# Side-chain changes in a nanobody against ribosomal protein bL21

The target is the bacterial large ribosomal subunit protein bL21.

Target sequence: MAKFAIIKTGGKQYIVTPGMKLKIEKITPPKEGGLINFGEILAVGDNEEAKIEFGKPFLNGRKVSAELVSEGRGKKVTITRFHSKTRYHKKKGHRQPFSEVLIKDIA

Starting nanobody, numbered sequentially rather than by an antibody scheme: QLQLVESGGGLVQAGGSMRLSCAASRNLDLIAMGWHRQAPGKQRELVAKILSGFTSYADSVKGRFTISRDNTKNTVYLQMNSLKVEDTAVYYCAAYDLRRIEYYWGQGTQVTVSS

Here is the predicted structure of the unmutated complex.
């Protein structure tokens, strides 16, 4: 890949390249069906220009855009809990919401 | 806290090769690594940097120097080929932690290129 960015969204950091699909912490979709713009960009690299830029903490003037591809919930996770006095067993399912995005451009 | 220890410096003849190593005290995830140098009477300058497999070099070393890293050993290397007298300097390993916005420096290793 000729370019990458490191973005921060939903409290997590992701290394992304144009054309990449990835699942991230659920985001609010754009109201008019427009592109998602990630504003918290920690780094950008470009192999063709032999450049790497770091933010302090974020880069100004750089943009990463994406499309929302799908939304969903992660795989079900079963949690078992024990009560020592009663030998009680309780199972609980949990699925983490996510947004799947397609990275369009790193500018 | 991130500790950096350079090794591999010394004396080499012009045209020769040398590899510098920089061992980090912990995992390098989201840490940009680089090499800087300071020649006598000059300001410290960036030589090379690496983040996520992407590299960048000063014009004066392009084609001659290669930065690489081994994440399993938490180590960064600078392979220096076709060395010139002008490459004589103290070489410093540097790390930039993207999460903490903190720079860390090694103590430096002398590289001397003789004609």
């Amino acid at each position: 890949m000729a370019k990458f960015a490191i973005i921060k969204t939903g409290g997590k950091q992701y290394i992304v390249t144009p054309g990449m699909k990835l699942k991230i912490e659920k985001i609010t979709p754009p109201k008019e069906g427009g592109l998602i713009n990630f504003g918290e960009i920690l780094a950008v690299g470009d192999n063709e220009e032999a450049k790497i830029e770091f933010g302090k903490p974020f880069l100004n003037g750089r943009k990463v855009s994406a499309e929302l591809v799908s939304e969903g919930r992660g795989k079900k996770v079963t949690i078992t809990r024990f009560h020592s006095k009663t030998r009680y067993h309780k199972k609980k399912g949990h699925r983490q919401p996510f947004s799947e995005v397609l990275i369009k451009d790193i500018a | 806290q991130l500790q950096l220890v350079e090794s591999g410096g010394g004396l080499v003849q012009a045209g020769g090769s040398m590899r510098l190593s920089c061992a980090a005290s912990r995992n390098l995830d989201l840490i940009a690594m680089g090499w800087h140098r300071q020649a006598p009477g000059k300001q410290r300058e960036l030589v090379a940097k690496i983040l996520s497999g992407f590299t960048s070099y000063a014009d004066s070393v392009k084609g001659r120097f290669t930065i690489s890293r081994d994440n399993t050993k938490n180590t960064v290397y600078l392979q220096m080929n076709s060395l010139k007298v002008e490459d004589t300097a103290v070489y410093y390993c540097a790390a930039y932690d993207l999460r903490r916005i903190e720079y860390y420096w090694g103590q430096g290793t002398q590289v001397t290129v003789s004609s």

All structures and binding outcomes here are computed predictions, not laboratory measurements.

## S52L

The binder's S52, in the CDR2 loop, only grazes target F4 and I15. Is a variant with leucine here worth synthesizing if the goal is tighter binding?

Yes, probably: it is predicted to bind better, and it becomes the incumbent, the best design so far and the base for further changes. L52 rests against target F4, I6 and I15, and nearby binder F54 gains contact with target A2 and D46. Leucine likely covers a hydrophobic patch for which serine is too short and polar.

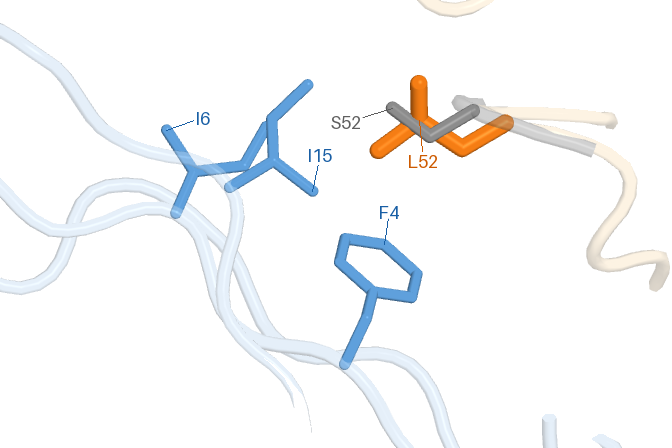
S52L beside target F4, I6 and I15, with the old side chain in gray, the new one in orange and target residues in blue. Only one of the repeated predictions is pictured each time, with dashes for its possible hydrogen bonds; some don't hold up in repeat predictions, and the text doesn't count them.

## L52I

Isoleucine now replaces the leucine lying against target F4, I6 and I15. Is it true or false that this variant no longer binds as well as the incumbent?

False; it is predicted to bind about as well, and L52 stays. The isoleucine reaches the same target residues, which suggests that this patch accepts an aliphatic side chain of this size wherever it branches.

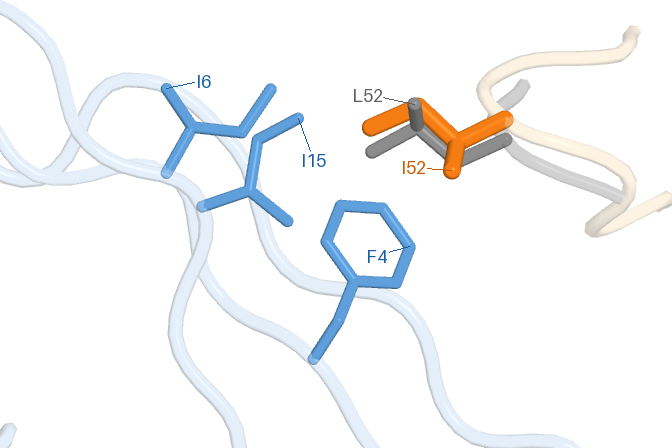
L52I with target F4, I6 and I15.

## I101M

In CDR3, binder I101 leans on P57 in a target loop. How would you characterise the effect of changing it to methionine?

Neutral: predicted binding is essentially unaltered, so the incumbent keeps I101. Methionine also lies against P57, and its longer, more flexible chain appears to find nothing extra to hold.

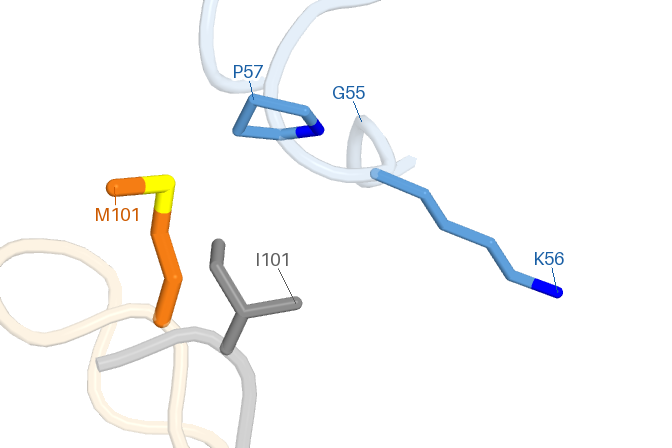
I101M near target G55, K56 and P57.

## S56I

Binder S56, in CDR2, makes a hydrogen bond to the backbone of target A50. What outcome would you expect from isoleucine here, relative to the incumbent?

Binding is predicted to be severely impaired, and the change is dropped. The variant cannot be placed on the target with confidence, so there are no new contacts to inspect. One possibility is that a bulky, branched side chain does not fit so close to the target's backbone.

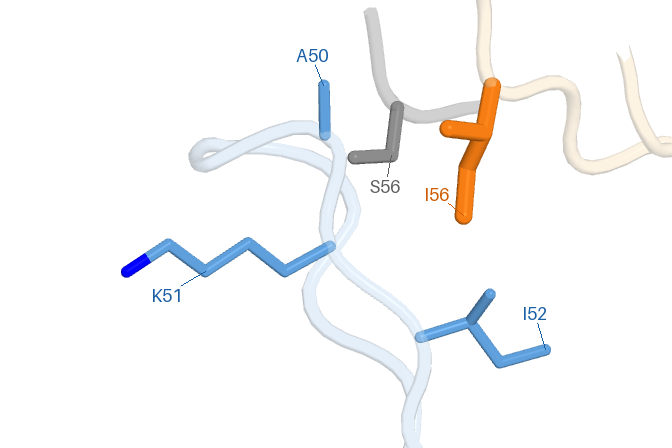
S56I with target A50, K51 and I52.

## S56A

The same serine, hydrogen-bonded to target A50, becomes alanine, which has no hydroxyl group. Is that harmful or helpful?

Helpful, according to the prediction, and S56A joins S52L in the incumbent. A56 only brushes target A50, K51 and I52, so the hydrogen bond seems dispensable. Taken with the isoleucine result, this points to small size as the main need. Alanine may also avoid the cost of stripping water from a hydroxyl.

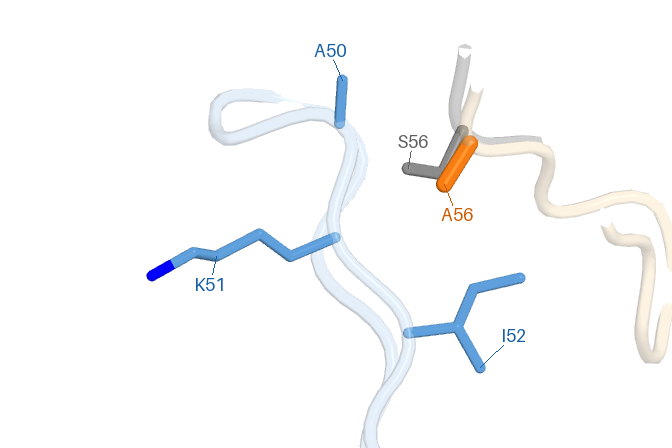
S56A with target A50, K51 and I52.

## T55P

Next door in CDR2, binder T55 makes only glancing contact with target A50 and I52. Is the proline variant worth making for tighter binding?

No, it is expected to bind worse, and T55 stays. Proline lightly touches target A50 and K51, while the neighbouring binder F54 loses contact with target K3. Proline restricts the backbone, so it may disturb the loop shape that positions that phenylalanine.

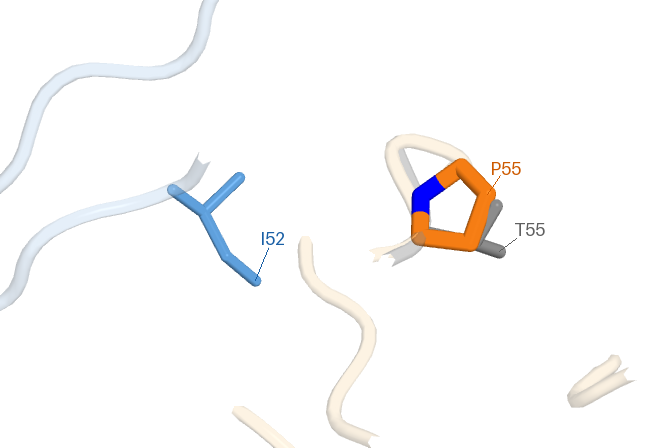
T55P beside target I52.

## L98Y

Binder L98, in CDR3, nestles against target A43 and F54. True or false: with tyrosine here, does the binder fall short of the incumbent?

True, it is predicted to bind far less well, so L98 is kept. No reliable bound arrangement emerges. The leucine's hydrophobic surroundings may have no room for a rigid ring and no partner for its hydroxyl.

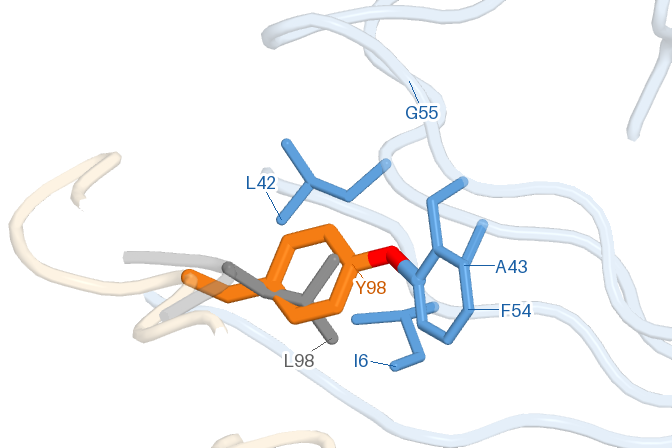
L98Y among target I6, L42, A43, F54 and G55.

## F54N

The binder's own F54, in CDR2, touches target M1, A2, K3 and F4 at the N-terminus, along with G45, D46, N47 and I52. What effect does changing it to asparagine have?

A very unfavourable one: predicted binding suffers greatly, and the phenylalanine stays. The modelled complex is too uncertain to read contacts from. A small polar amide probably cannot replace a broad ring that bridges separate stretches of the target chain.

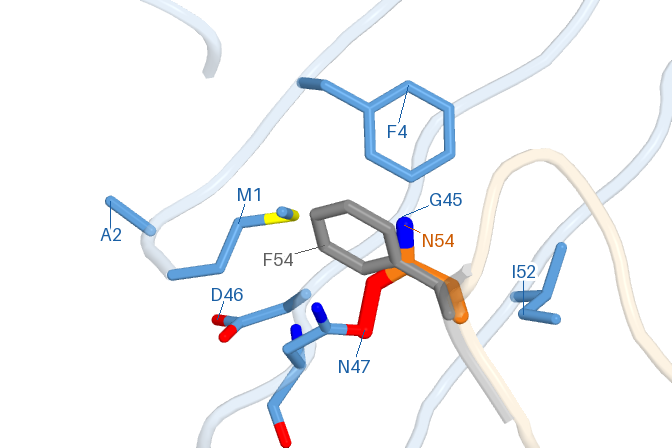
Binder F54N among target M1, A2, F4, G45, D46, N47 and I52.

## L51F

Binder L51, also in CDR2, sits against the hydrophobic target residues F4, I52 and F54. How should a variant with phenylalanine here compare with the incumbent?

Its binding is predicted to be impaired, and L51 remains. The ring contacts target F4, I6 and F54 but not I52. Elsewhere, binder L52 loses target I6 and binder L98 loses target A43. The larger side chain seems to make room for itself at the expense of the surrounding packing.

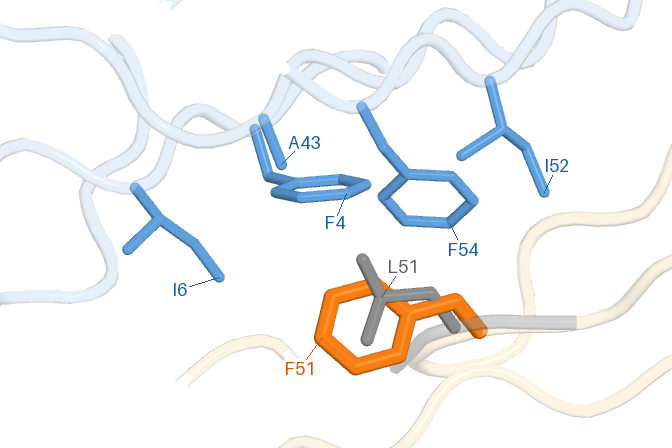
L51F among target F4, I6, A43, I52 and F54.

## Y103D

In CDR3, binder Y103 lies against target K56. Is putting a negatively charged aspartate in its place harmful or helpful?

Neither, apparently: computed binding is about the same, and the incumbent keeps Y103. D103 forms a salt bridge with K56. The attraction may merely offset the lost aromatic packing and the cost of partly removing two charges from water.

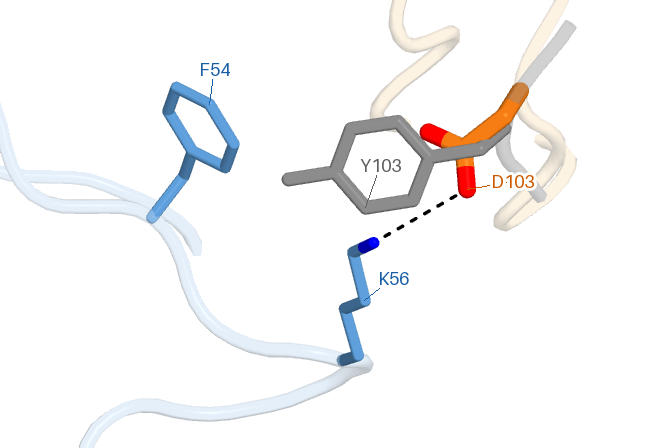
Y103D with target F54 and K56.

## I101H

Binder I101, still in contact with target P57, now becomes histidine. Would this variant be worth synthesizing for tighter binding?

Yes, likely so. Predicted binding improves, and I101H is carried forward with S52L and S56A. Histidine touches P57 just as isoleucine and methionine do, so the contacts alone do not explain the gain. A flat aromatic ring may sit better against the proline ring than either of those chains.

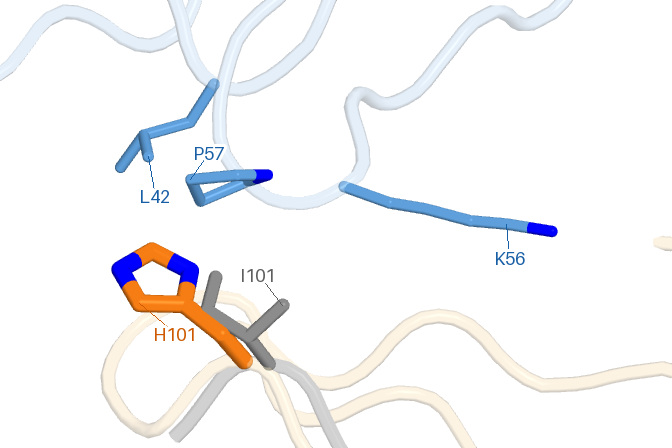
I101H near target L42, K56 and P57.

## L51Y

In this incumbent, binder L51 contacts target F4 and I52. Is it true or false that tyrosine here leaves the binder unable to match the incumbent?

True; predicted binding is far weaker, and the change is discarded. There is no trustworthy placement on the target. Tyrosine has the bulk of phenylalanine plus a hydroxyl, so it may both crowd the site and bury a polar group among hydrophobic ones.

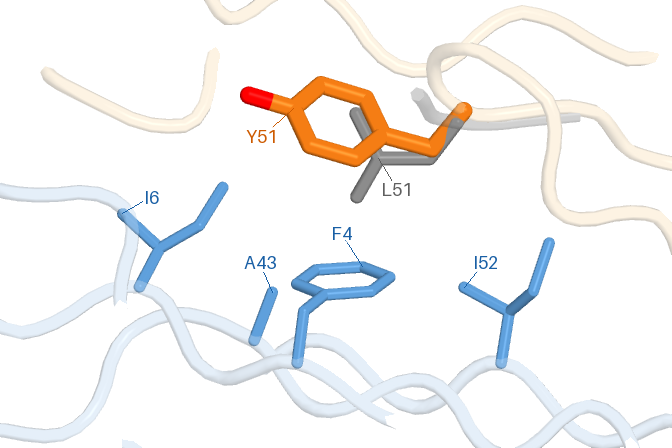
L51Y laid onto the incumbent's pose, with target F4, I6, A43 and I52.

## L51W

Tryptophan takes the place of the same leucine beside target F4 and I52. How would you describe its effect on binding?

Strongly unfavourable in the prediction, so L51 stays. This variant also yields no dependable complex. Since all three aromatic replacements fare worse than leucine, limited space is a reasonable inference.

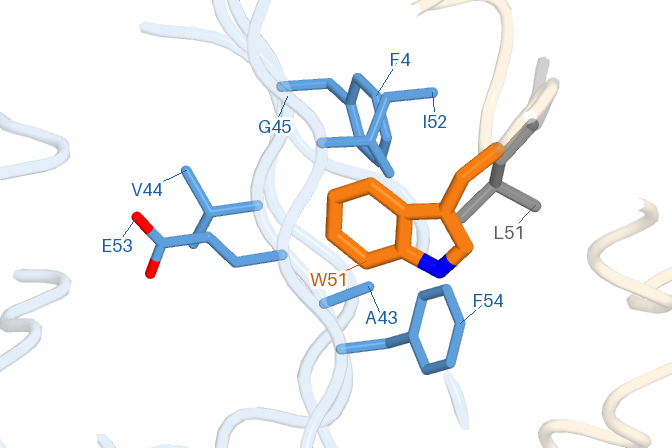
L51W laid onto the incumbent's pose, with target residues including F4, A43, I52 and F54.

## L52F

Binder L52 covers target F4, I6 and I15. What do you expect from phenylalanine at this position, relative to the incumbent?

Modelled binding is impaired, and L52 is retained. The ring keeps F4 and I15 and picks up target M1, but loses I6. Both leucine and isoleucine reach I6, so fitting into that part of the patch may matter more than extending toward the target's N-terminus.

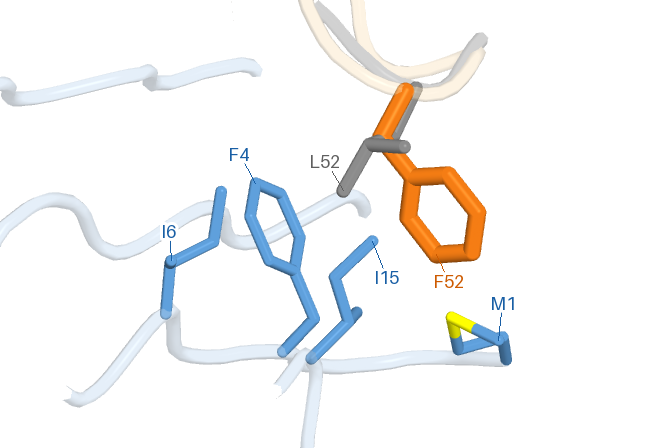
L52F with target M1, F4, I6 and I15.

## L51I

Binder L51, against target F4 and I52, becomes its isomer isoleucine. Does this help or harm?

It harms predicted binding greatly, and the incumbent stands. Isoleucine keeps both contacts and adds target I6, but binder L30 in CDR1 loses target I15, and binder R99 loses target Q13. These shifts hardly explain so large a drop. Branching next to the backbone may alter how the binder sits, which would make shape as important as size here.

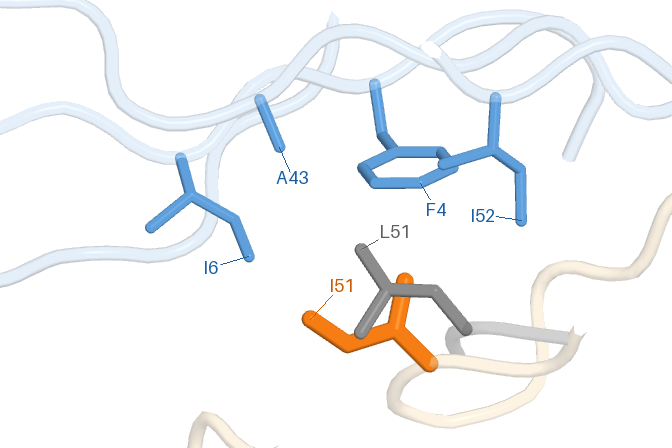
L51I with target F4, I6, A43 and I52.

## R99D

Binder R99, in CDR3, rests against target Q13. Aspartate shortens the side chain and reverses its charge. Is this variant worth making for tighter binding?

No, it is predicted to bind worse, so R99 stays. D99 makes a hydrogen bond to Q13, while binder L30 loses contact with target I15. The new bond probably fails to repay the packing given up with the long arginine chain.

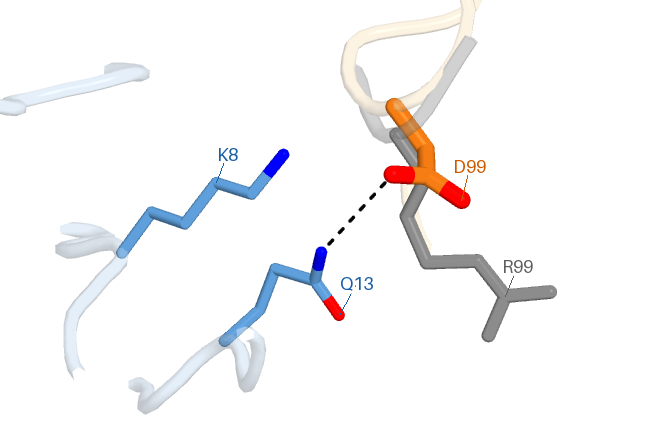
R99D near target K8 and Q13.

## The design with S52L, S56A and I101H

The best design overall carries S52L, S56A and I101H. It is predicted to bind far better than the starting nanobody, with moderate confidence in the modelled interface.

Final sequence: QLQLVESGGGLVQAGGSMRLSCAASRNLDLIAMGWHRQAPGKQRELVAKILLGFTAYADSVKGRFTISRDNTKNTVYLQMNSLKVEDTAVYYCAAYDLRRHEYYWGQGTQVTVSS

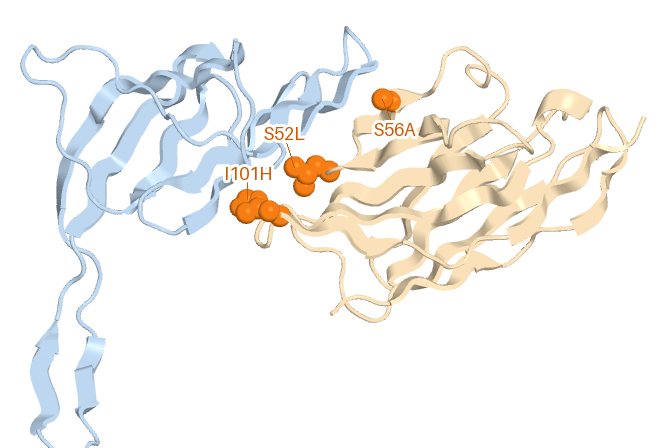
The whole final complex, with the target in pale blue, the binder in pale orange and the side chains changed by S52L, S56A and I101H as orange spheres.

## What bL21 wants from a binder

The predictions favor closely fitted hydrophobic side chains on the target's strands, with CDR2 supplying much of the interface. Binder position 51 prefers leucine, against target F4 and I52, over every replacement tried. Position 52 takes leucine or isoleucine against target F4, I6 and I15. Binder F54 supplies a broad ring between the target's N-terminus and the stretch around target D46, while position 56 does best with a small alanine.

In CDR3, the predictions favor leucine at 98 against target L42, A43 and F54, arginine over aspartate at 99 beside target Q13, and histidine at 101 against target P57. Position 103 accepts tyrosine or aspartate beside target K56. Binder L30 and A32 add packing, and binder K49 and Y96 hydrogen-bond to the backbone of target I52 and G55 respectively, though no variant tests these four.

The changes to avoid, on these predictions, are aromatic rings in place of the binder's leucines at 51, 52 and 98, isoleucine at 51 or 56, asparagine at 54 and proline at 55. Across these variants, a good fit appears to count for more than an added hydrogen bond or salt bridge.